# Reshaping a minibinder against the ribonuclease P protein

The target is the protein component of ribonuclease P from a candidate-phyla bacterium.

Target sequence: MSRSQGKFKINKKDIIRNKNEIKDLFLNGNRFIYSNLTIIYKPDGEPGVGFFASKKLKGAVKRNRVKRILREAYRMNKEVFMGFKVIFYAQSLLDAEEVLKAFQAFKKGVRNGK

Starting binder sequence: QSLEEELQILEAAFDFVAEDGEKESMKYVLSRLKSALNSVMGSSRDAKKFKKKVRKMIKELEKLLQ

Folding the sequences together gives this model.
């Protein structure tokens, strides 16, 4: 609803733009799968994020909607992914609740599980 | 971990390069798909599903590269 400025913005420098980095993540990154969301990640000293939707999700409107939901969730929960470059890959339309559950599962399984 | 999870990762790479459109990246992923196809042995339900989907991605990339 209301959006805080500054604190919860996605910094433009945080978007992964290097095609070789994106390709390396998609092919060789660590994978955390929760339902129809794949979180692809690698430890990295610089933050980085990318948002992708599967072509199986037909229609540009649906793909843009799920990317927007992912961006909003990431913006509000950046600390979950601190220390990683991460790509979010959605294979279906996901609502905000499903995405937050995936983020909590990642935190529990990847950051807090040893 | 599982063939289903490996398939999801390959599908993500395919989606990326097919949308990006750069021919060298498509050729690279095509090579990886062919290698993955050849590395999966057996005739289990999961192996058959994996191979079927990987073959479809190969066909689509070959068409885009023509």

Every structure and outcome here comes from computation, so the verdicts reflect predicted interfaces rather than measured affinities.

## 1. K53E

K53, on the binder's third helix, sits close to another positive charge, the target's K56. Introduced into this binder, K53E is a predicted improvement for binding. The glutamate finds no steady partner, so the benefit probably comes from relieving repulsion. This mutant becomes the parent sequence, the best design so far and the one on which the next substitution is made.

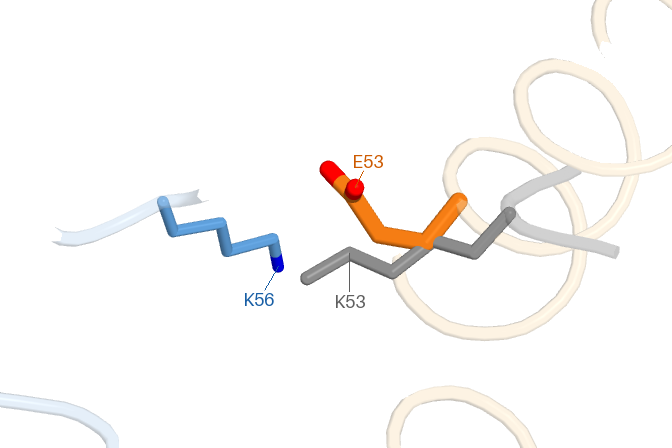
K53E near target K56, with the old side chain in gray, the new one in orange and target residues in blue. Dashes in these pictures mark polar contacts in a single prediction; the description keeps to bonds found in a majority of the models.

## 2. V29F

V29, on the second helix, only grazes target L27. Under V29F, predicted binding is essentially unaffected. The ring does rest against L27, and binder D20 and S25 pick up target K23. However, binder Q8 loses its packing on target I33, and binder D15 its hydrogen bond to target S54. The gains and losses may cancel, and valine stays.

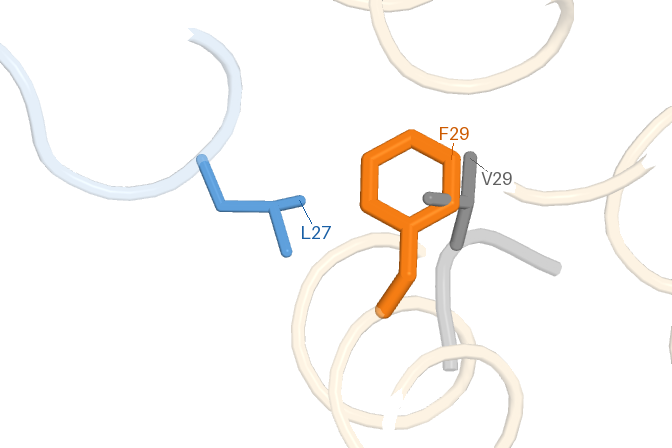
V29F with target L27.

## 3. E11R

On the first helix, E11 forms a salt bridge with target K56 and a hydrogen bond with target Q91. The binder with E11R is predicted to be comparable to the parent sequence. Arginine lies against K56 despite their shared charge, and binder D15 loses its bond to the target's K55 backbone. Packing may offset some of the cost, but the contacts do not really explain such tolerance. E11 is retained.

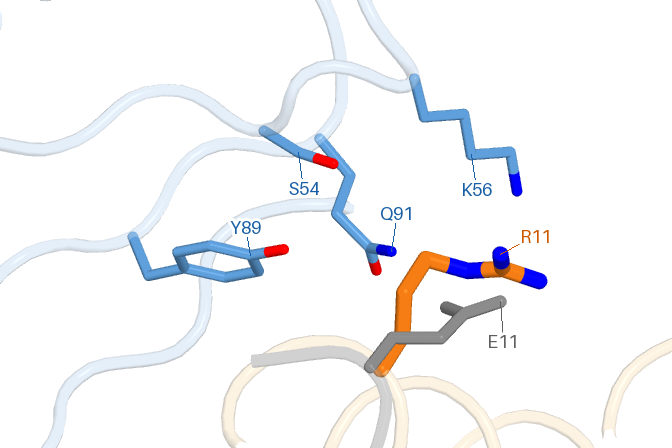
E11R with target S54, K56, Y89 and Q91.

## 4. S25E

S25, on the second helix, makes only glancing contact with target K23. Against the parent sequence, S25E likely loses on binding, and by a wide margin. The mutant cannot be placed on the target with confidence, so there are no contacts to interpret. A glutamate beside a lysine looks attractive, but perhaps this spot has no room for the longer side chain. Serine stays.

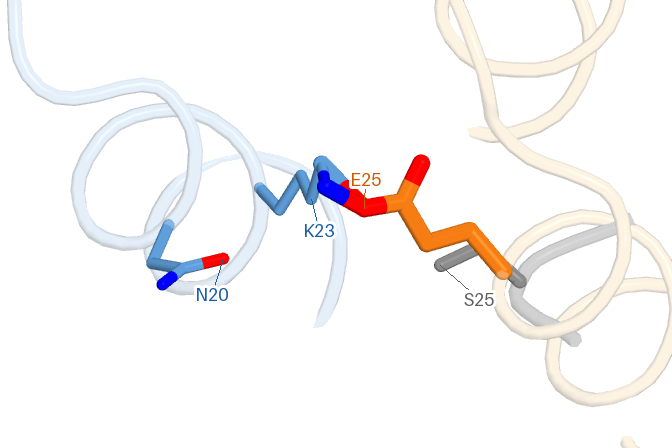
S25E with target N20 and K23.

## 5. E19R

E19, late in the first helix, is salt-bridged to target K55. Grafting E19R onto the parent sequence leaves its predicted grip about the same. Arginine packs along K55 while bringing its charge near both that lysine and target R63, and binder D15 loses its bond to target S54. As at position 11, the salt bridge appears dispensable, perhaps because solvent screens these charges. The substitution is not kept.

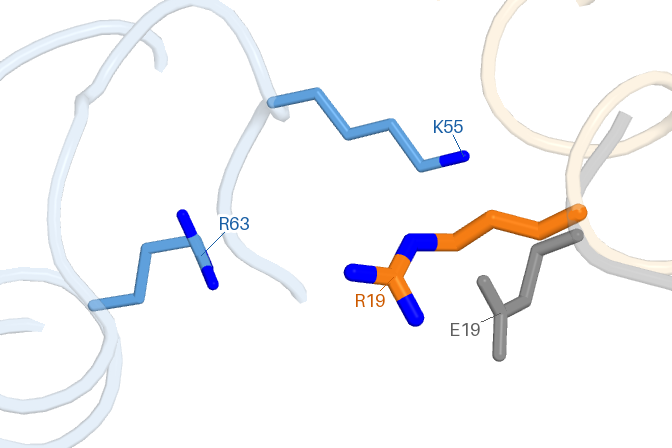
E19R with target K55 and R63.

## 6. A12F

A12, midway along the first helix, packs against the target's aromatic F26 and Y89. Introduced into this binder, A12F is roughly neutral for predicted binding. The ring keeps those partners and reaches target I40, F52 and I87, so there is evidently hydrophobic space here.

Its neighbors adjust: binder Q8, I9 and A13 gain contacts, but Q8 leaves target I33, and D15 loses both its bond to target S54 and its packing on Y89. A rigid ring may fill the space at the cost of the surrounding fit. Alanine remains in the parent sequence.

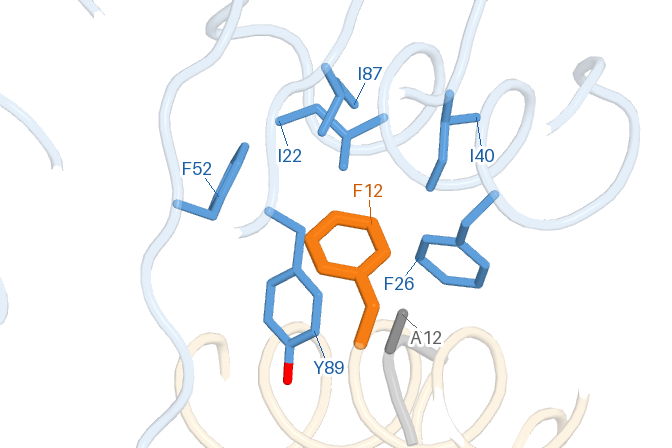
A12F with target I22, F26, I40, F52, I87 and Y89.

## 7. E5R

E5, near the start of the first helix, packs on I33 in a target strand. Under E5R, predicted binding is worse, and no reliable binding arrangement emerges. Target R31 is nearby, so repulsion between arginines is a plausible cause, though there is no trustworthy structure to confirm it. E5 stays.

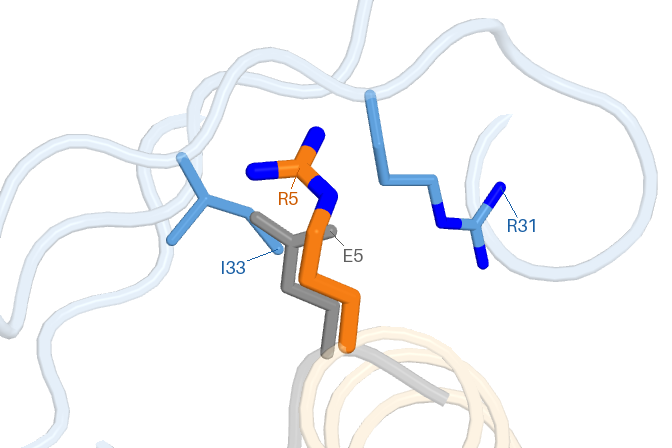
E5R with target R31 and I33.

## 8. V29Y

This mutant returns to V29 and its faint contact with target L27. The binder with V29Y is expected to be on a par with the parent sequence. Tyrosine packs on L27, while binder A13, F16 and D20 gain contacts with target F26, F52 and K23, respectively. The Q8 and D15 contacts lost with V29F go again, suggesting that either ring redistributes contacts without a net benefit. Valine is retained.

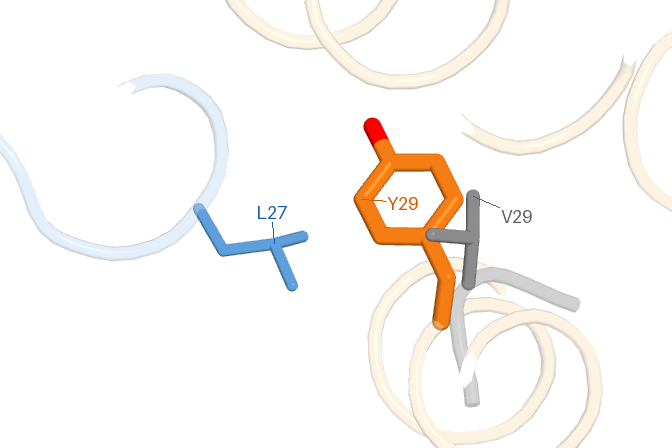
V29Y with target L27.

## 9. E4R

E4, at the beginning of the first helix, has no persistent contact with the target. Against the parent sequence, E4R likely wins on binding. Arginine has no steady partner in this model either, so the contacts leave the gain unexplained. E4R is carried forward.

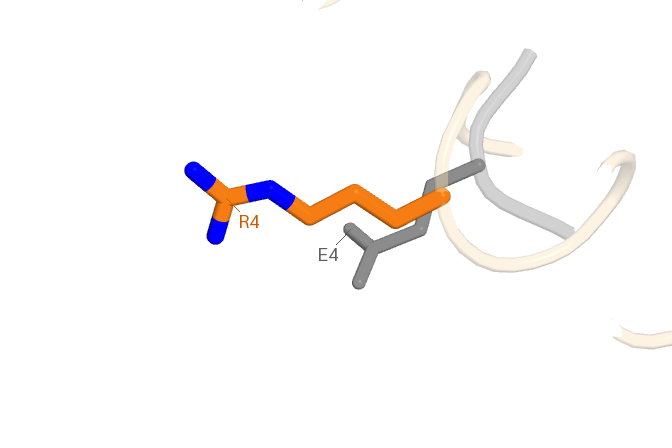
E4R, with no target residue near enough to be drawn.

## 10. Q8M

Q8, on the first helix, hydrogen-bonds to the target's S35 backbone and to Q91, against which it also packs. Grafting Q8M onto the parent sequence improves its predicted grip. Methionine gives up the hydrogen bonds but packs on target I33, N36 and Q91, and binder R4 now hydrogen-bonds to N36. A flexible nonpolar chain probably suits this surface better than an amide, which must shed water to bind. Q8M joins the parent sequence.

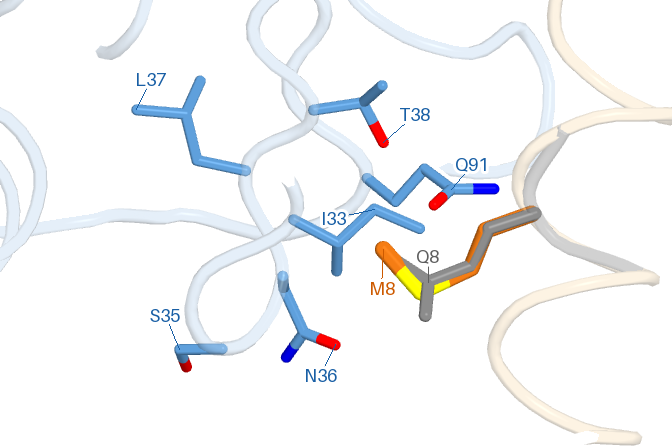
Q8M with target I33, S35, N36, L37, T38 and Q91.

## 11. I9V

The next residue along, I9, lies against R31 and I33 on the target's strand. Introduced into this binder, I9V is a predicted setback for binding. Valine, one carbon smaller, still touches R31 but no longer packs on I33. That extra reach seems to matter, and isoleucine stays.

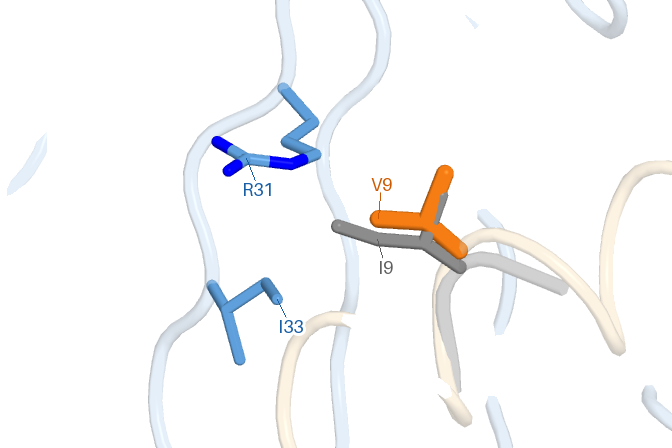
I9V with target R31 and I33.

## 12. D15M

D15, on the first helix, hydrogen-bonds to the target's K55 backbone and to Y89, and also packs on that tyrosine. Under D15M, predicted binding is much worse. Methionine packs on both residues, and binder E11 gains packing on target K56, but the aspartate's hydrogen bonds are gone. Unlike position 8, this site appears to need polar partners, and probably a negative charge. D15 is retained.

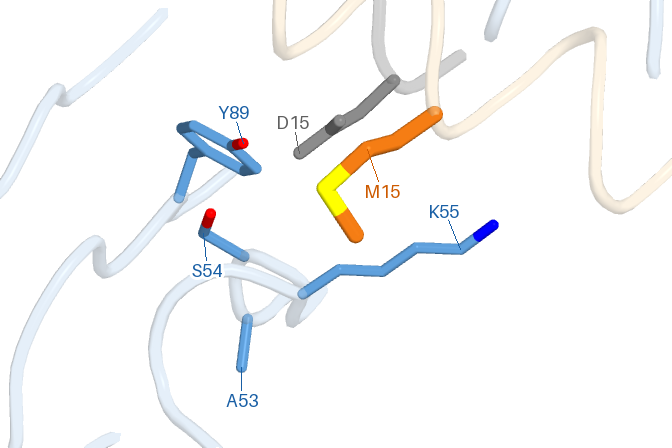
D15M with target A53, S54, K55 and Y89.

## 13. A18M

A18, a turn further along, has no lasting contact with the target. The binder with A18M is predicted to be weaker than the parent sequence. Methionine merely brushes target K55, which does not by itself explain the loss. It may add exposed hydrophobic bulk with nothing to bury it against. Alanine stays.

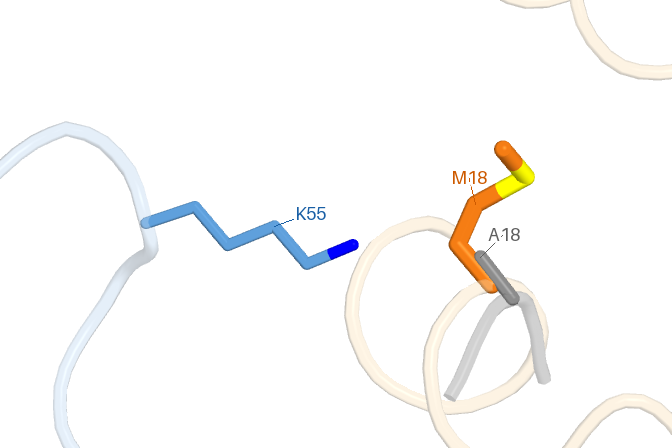
A18M with target K55.

## 14. Y28R

Y28, on the second helix, packs on target L27. Against the parent sequence, Y28R likely comes out ahead on binding. Arginine hardly touches L27, but binder R32, a turn away, gains a hydrogen bond to target N28. Removing the ring may let this helix settle into a better polar contact, making the benefit indirect. Y28R is carried forward.

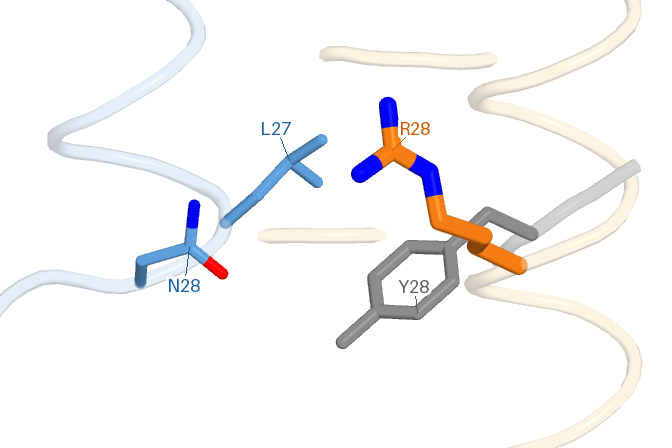
Y28R with target L27 and N28.

## 15. R4K

In the current parent sequence, R4 hydrogen-bonds to the target's S35 backbone and to N36. Grafting R4K onto it loosens the predicted grip. Lysine keeps the charge but holds no steady contact. This points to arginine's longer reach and broad hydrogen-bonding guanidinium group, rather than positive charge alone, and R4 stays.

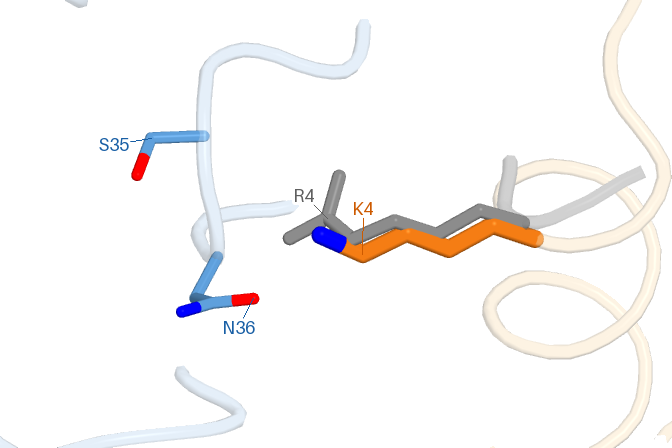
R4K with target S35 and N36.

## 16. K63R

K63, near the end of the third helix, does not engage the target. Introduced into this binder, K63R is about neutral for predicted binding. Arginine is equally unengaged, as one might expect of a conservative change away from the interface. A salt bridge appears between binder D20 and target K19 without evident benefit, and lysine is retained.

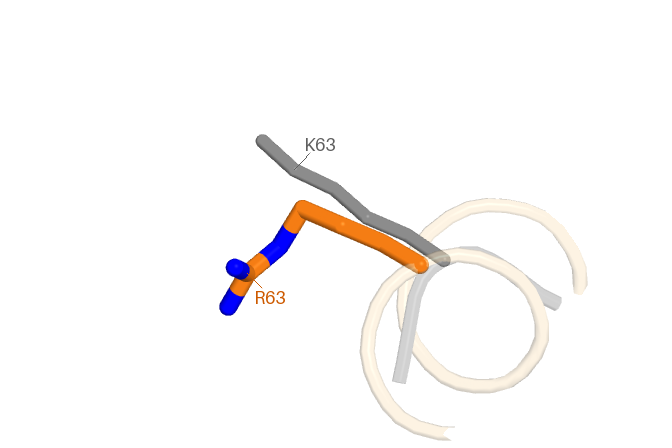
K63R, with no target residue near enough to be drawn.

## 17. A13Q

A13, on the first helix, just skims F26 and L27 on a target helix. Under A13Q, predicted binding is better. Glutamine packs against L27, probably closing a gap that alanine is too short to span. A13Q enters the parent sequence.

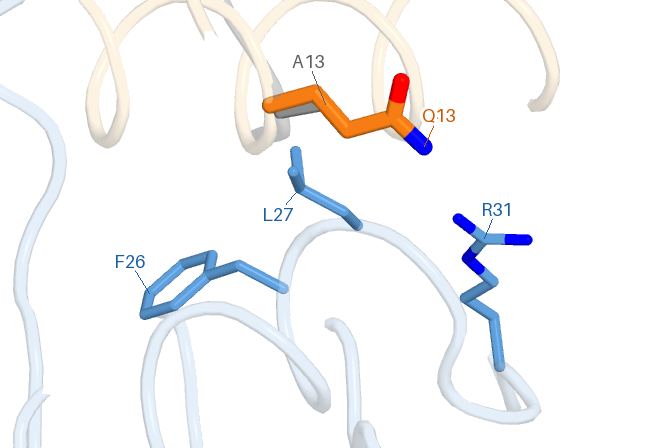
A13Q with target F26, L27 and R31.

## 18. D15N

D15 now hydrogen-bonds to target S54, Y89 and the K55 backbone, while packing on Y89. The binder with D15N is expected to be weaker than the parent sequence. Asparagine keeps only the bond to Y89, and binder A12 loses its packing on target F26. Since the shape is nearly preserved, this result and D15M together suggest that the carboxylate itself matters beside this lysine-rich loop. Aspartate stays.

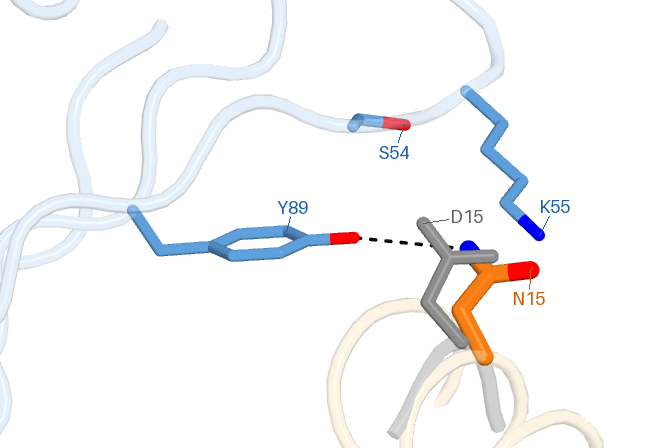
D15N with target S54, K55 and Y89.

## 19. A12M

A12 packs on target F26 and Y89 in the parent sequence. Against that sequence, A12M likely wins on binding. Methionine keeps both partners and adds target T38 and I40, while binder Q13 gains hydrogen bonds to the backbone of target F26 and L27. In exchange, binder E11 loses its bond to target Q91, and binder D15 loses its K55 backbone bond and its packing on Y89.

A flexible chain may fit this hollow better than phenylalanine, although A12F was tested in an earlier parent sequence, so the comparison is imperfect. A12M is kept.

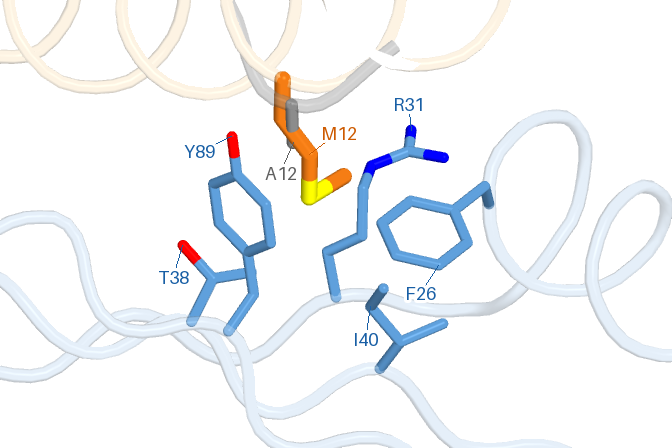
A12M with target F26, R31, T38, I40 and Y89.

## The final design

The best design overall is: QSLREELMILEMQFDFVAEDGEKESMKRVLSRLKSALNSVMGSSRDAKKFKKEVRKMIKELEKLLQ

It carries E4R, Q8M, A12M, A13Q, Y28R and K53E. Its interface is modelled with confidence, and it is predicted to bind far better than the starting binder.

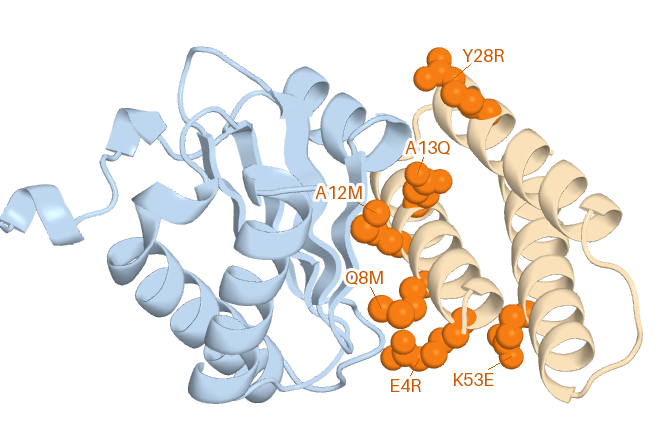
The whole final complex, with the target in pale blue, the binder in pale orange and the side chains that differ from the start as orange spheres.

## What this target wants from a binder

The predictions favor an interface carried by the binder's first helix, with a nonpolar center. Methionine suits position 8, against target I33, N36 and Q91, and position 12, against target F26, T38, I40 and Y89. Position 9 needs isoleucine's reach to target I33. Binder F16, never varied, covers target I22, K23 and F26.

Around that center, the models prefer particular polar side chains: arginine at 4 for target N36, glutamate at 5 beside target I33, and glutamine at 13 for the backbone of target F26 and L27. Aspartate outperforms both replacements at 15, although its contacts are not prominent in the final model. On the second helix, arginine is favored over tyrosine at 28, with binder R32 bonding to target L27 and N28. Binder E11, E19, D20 and E22 pair with target lysines, but charge reversal at 11 or 19 makes little predicted difference.

The predictions argue against lysine at 4 or 53, arginine at 5, valine at 9, loss of the carboxylate at 15, methionine at 18 and especially glutamate at 25. Aromatic rings at 12 or 29 add packing but no predicted benefit.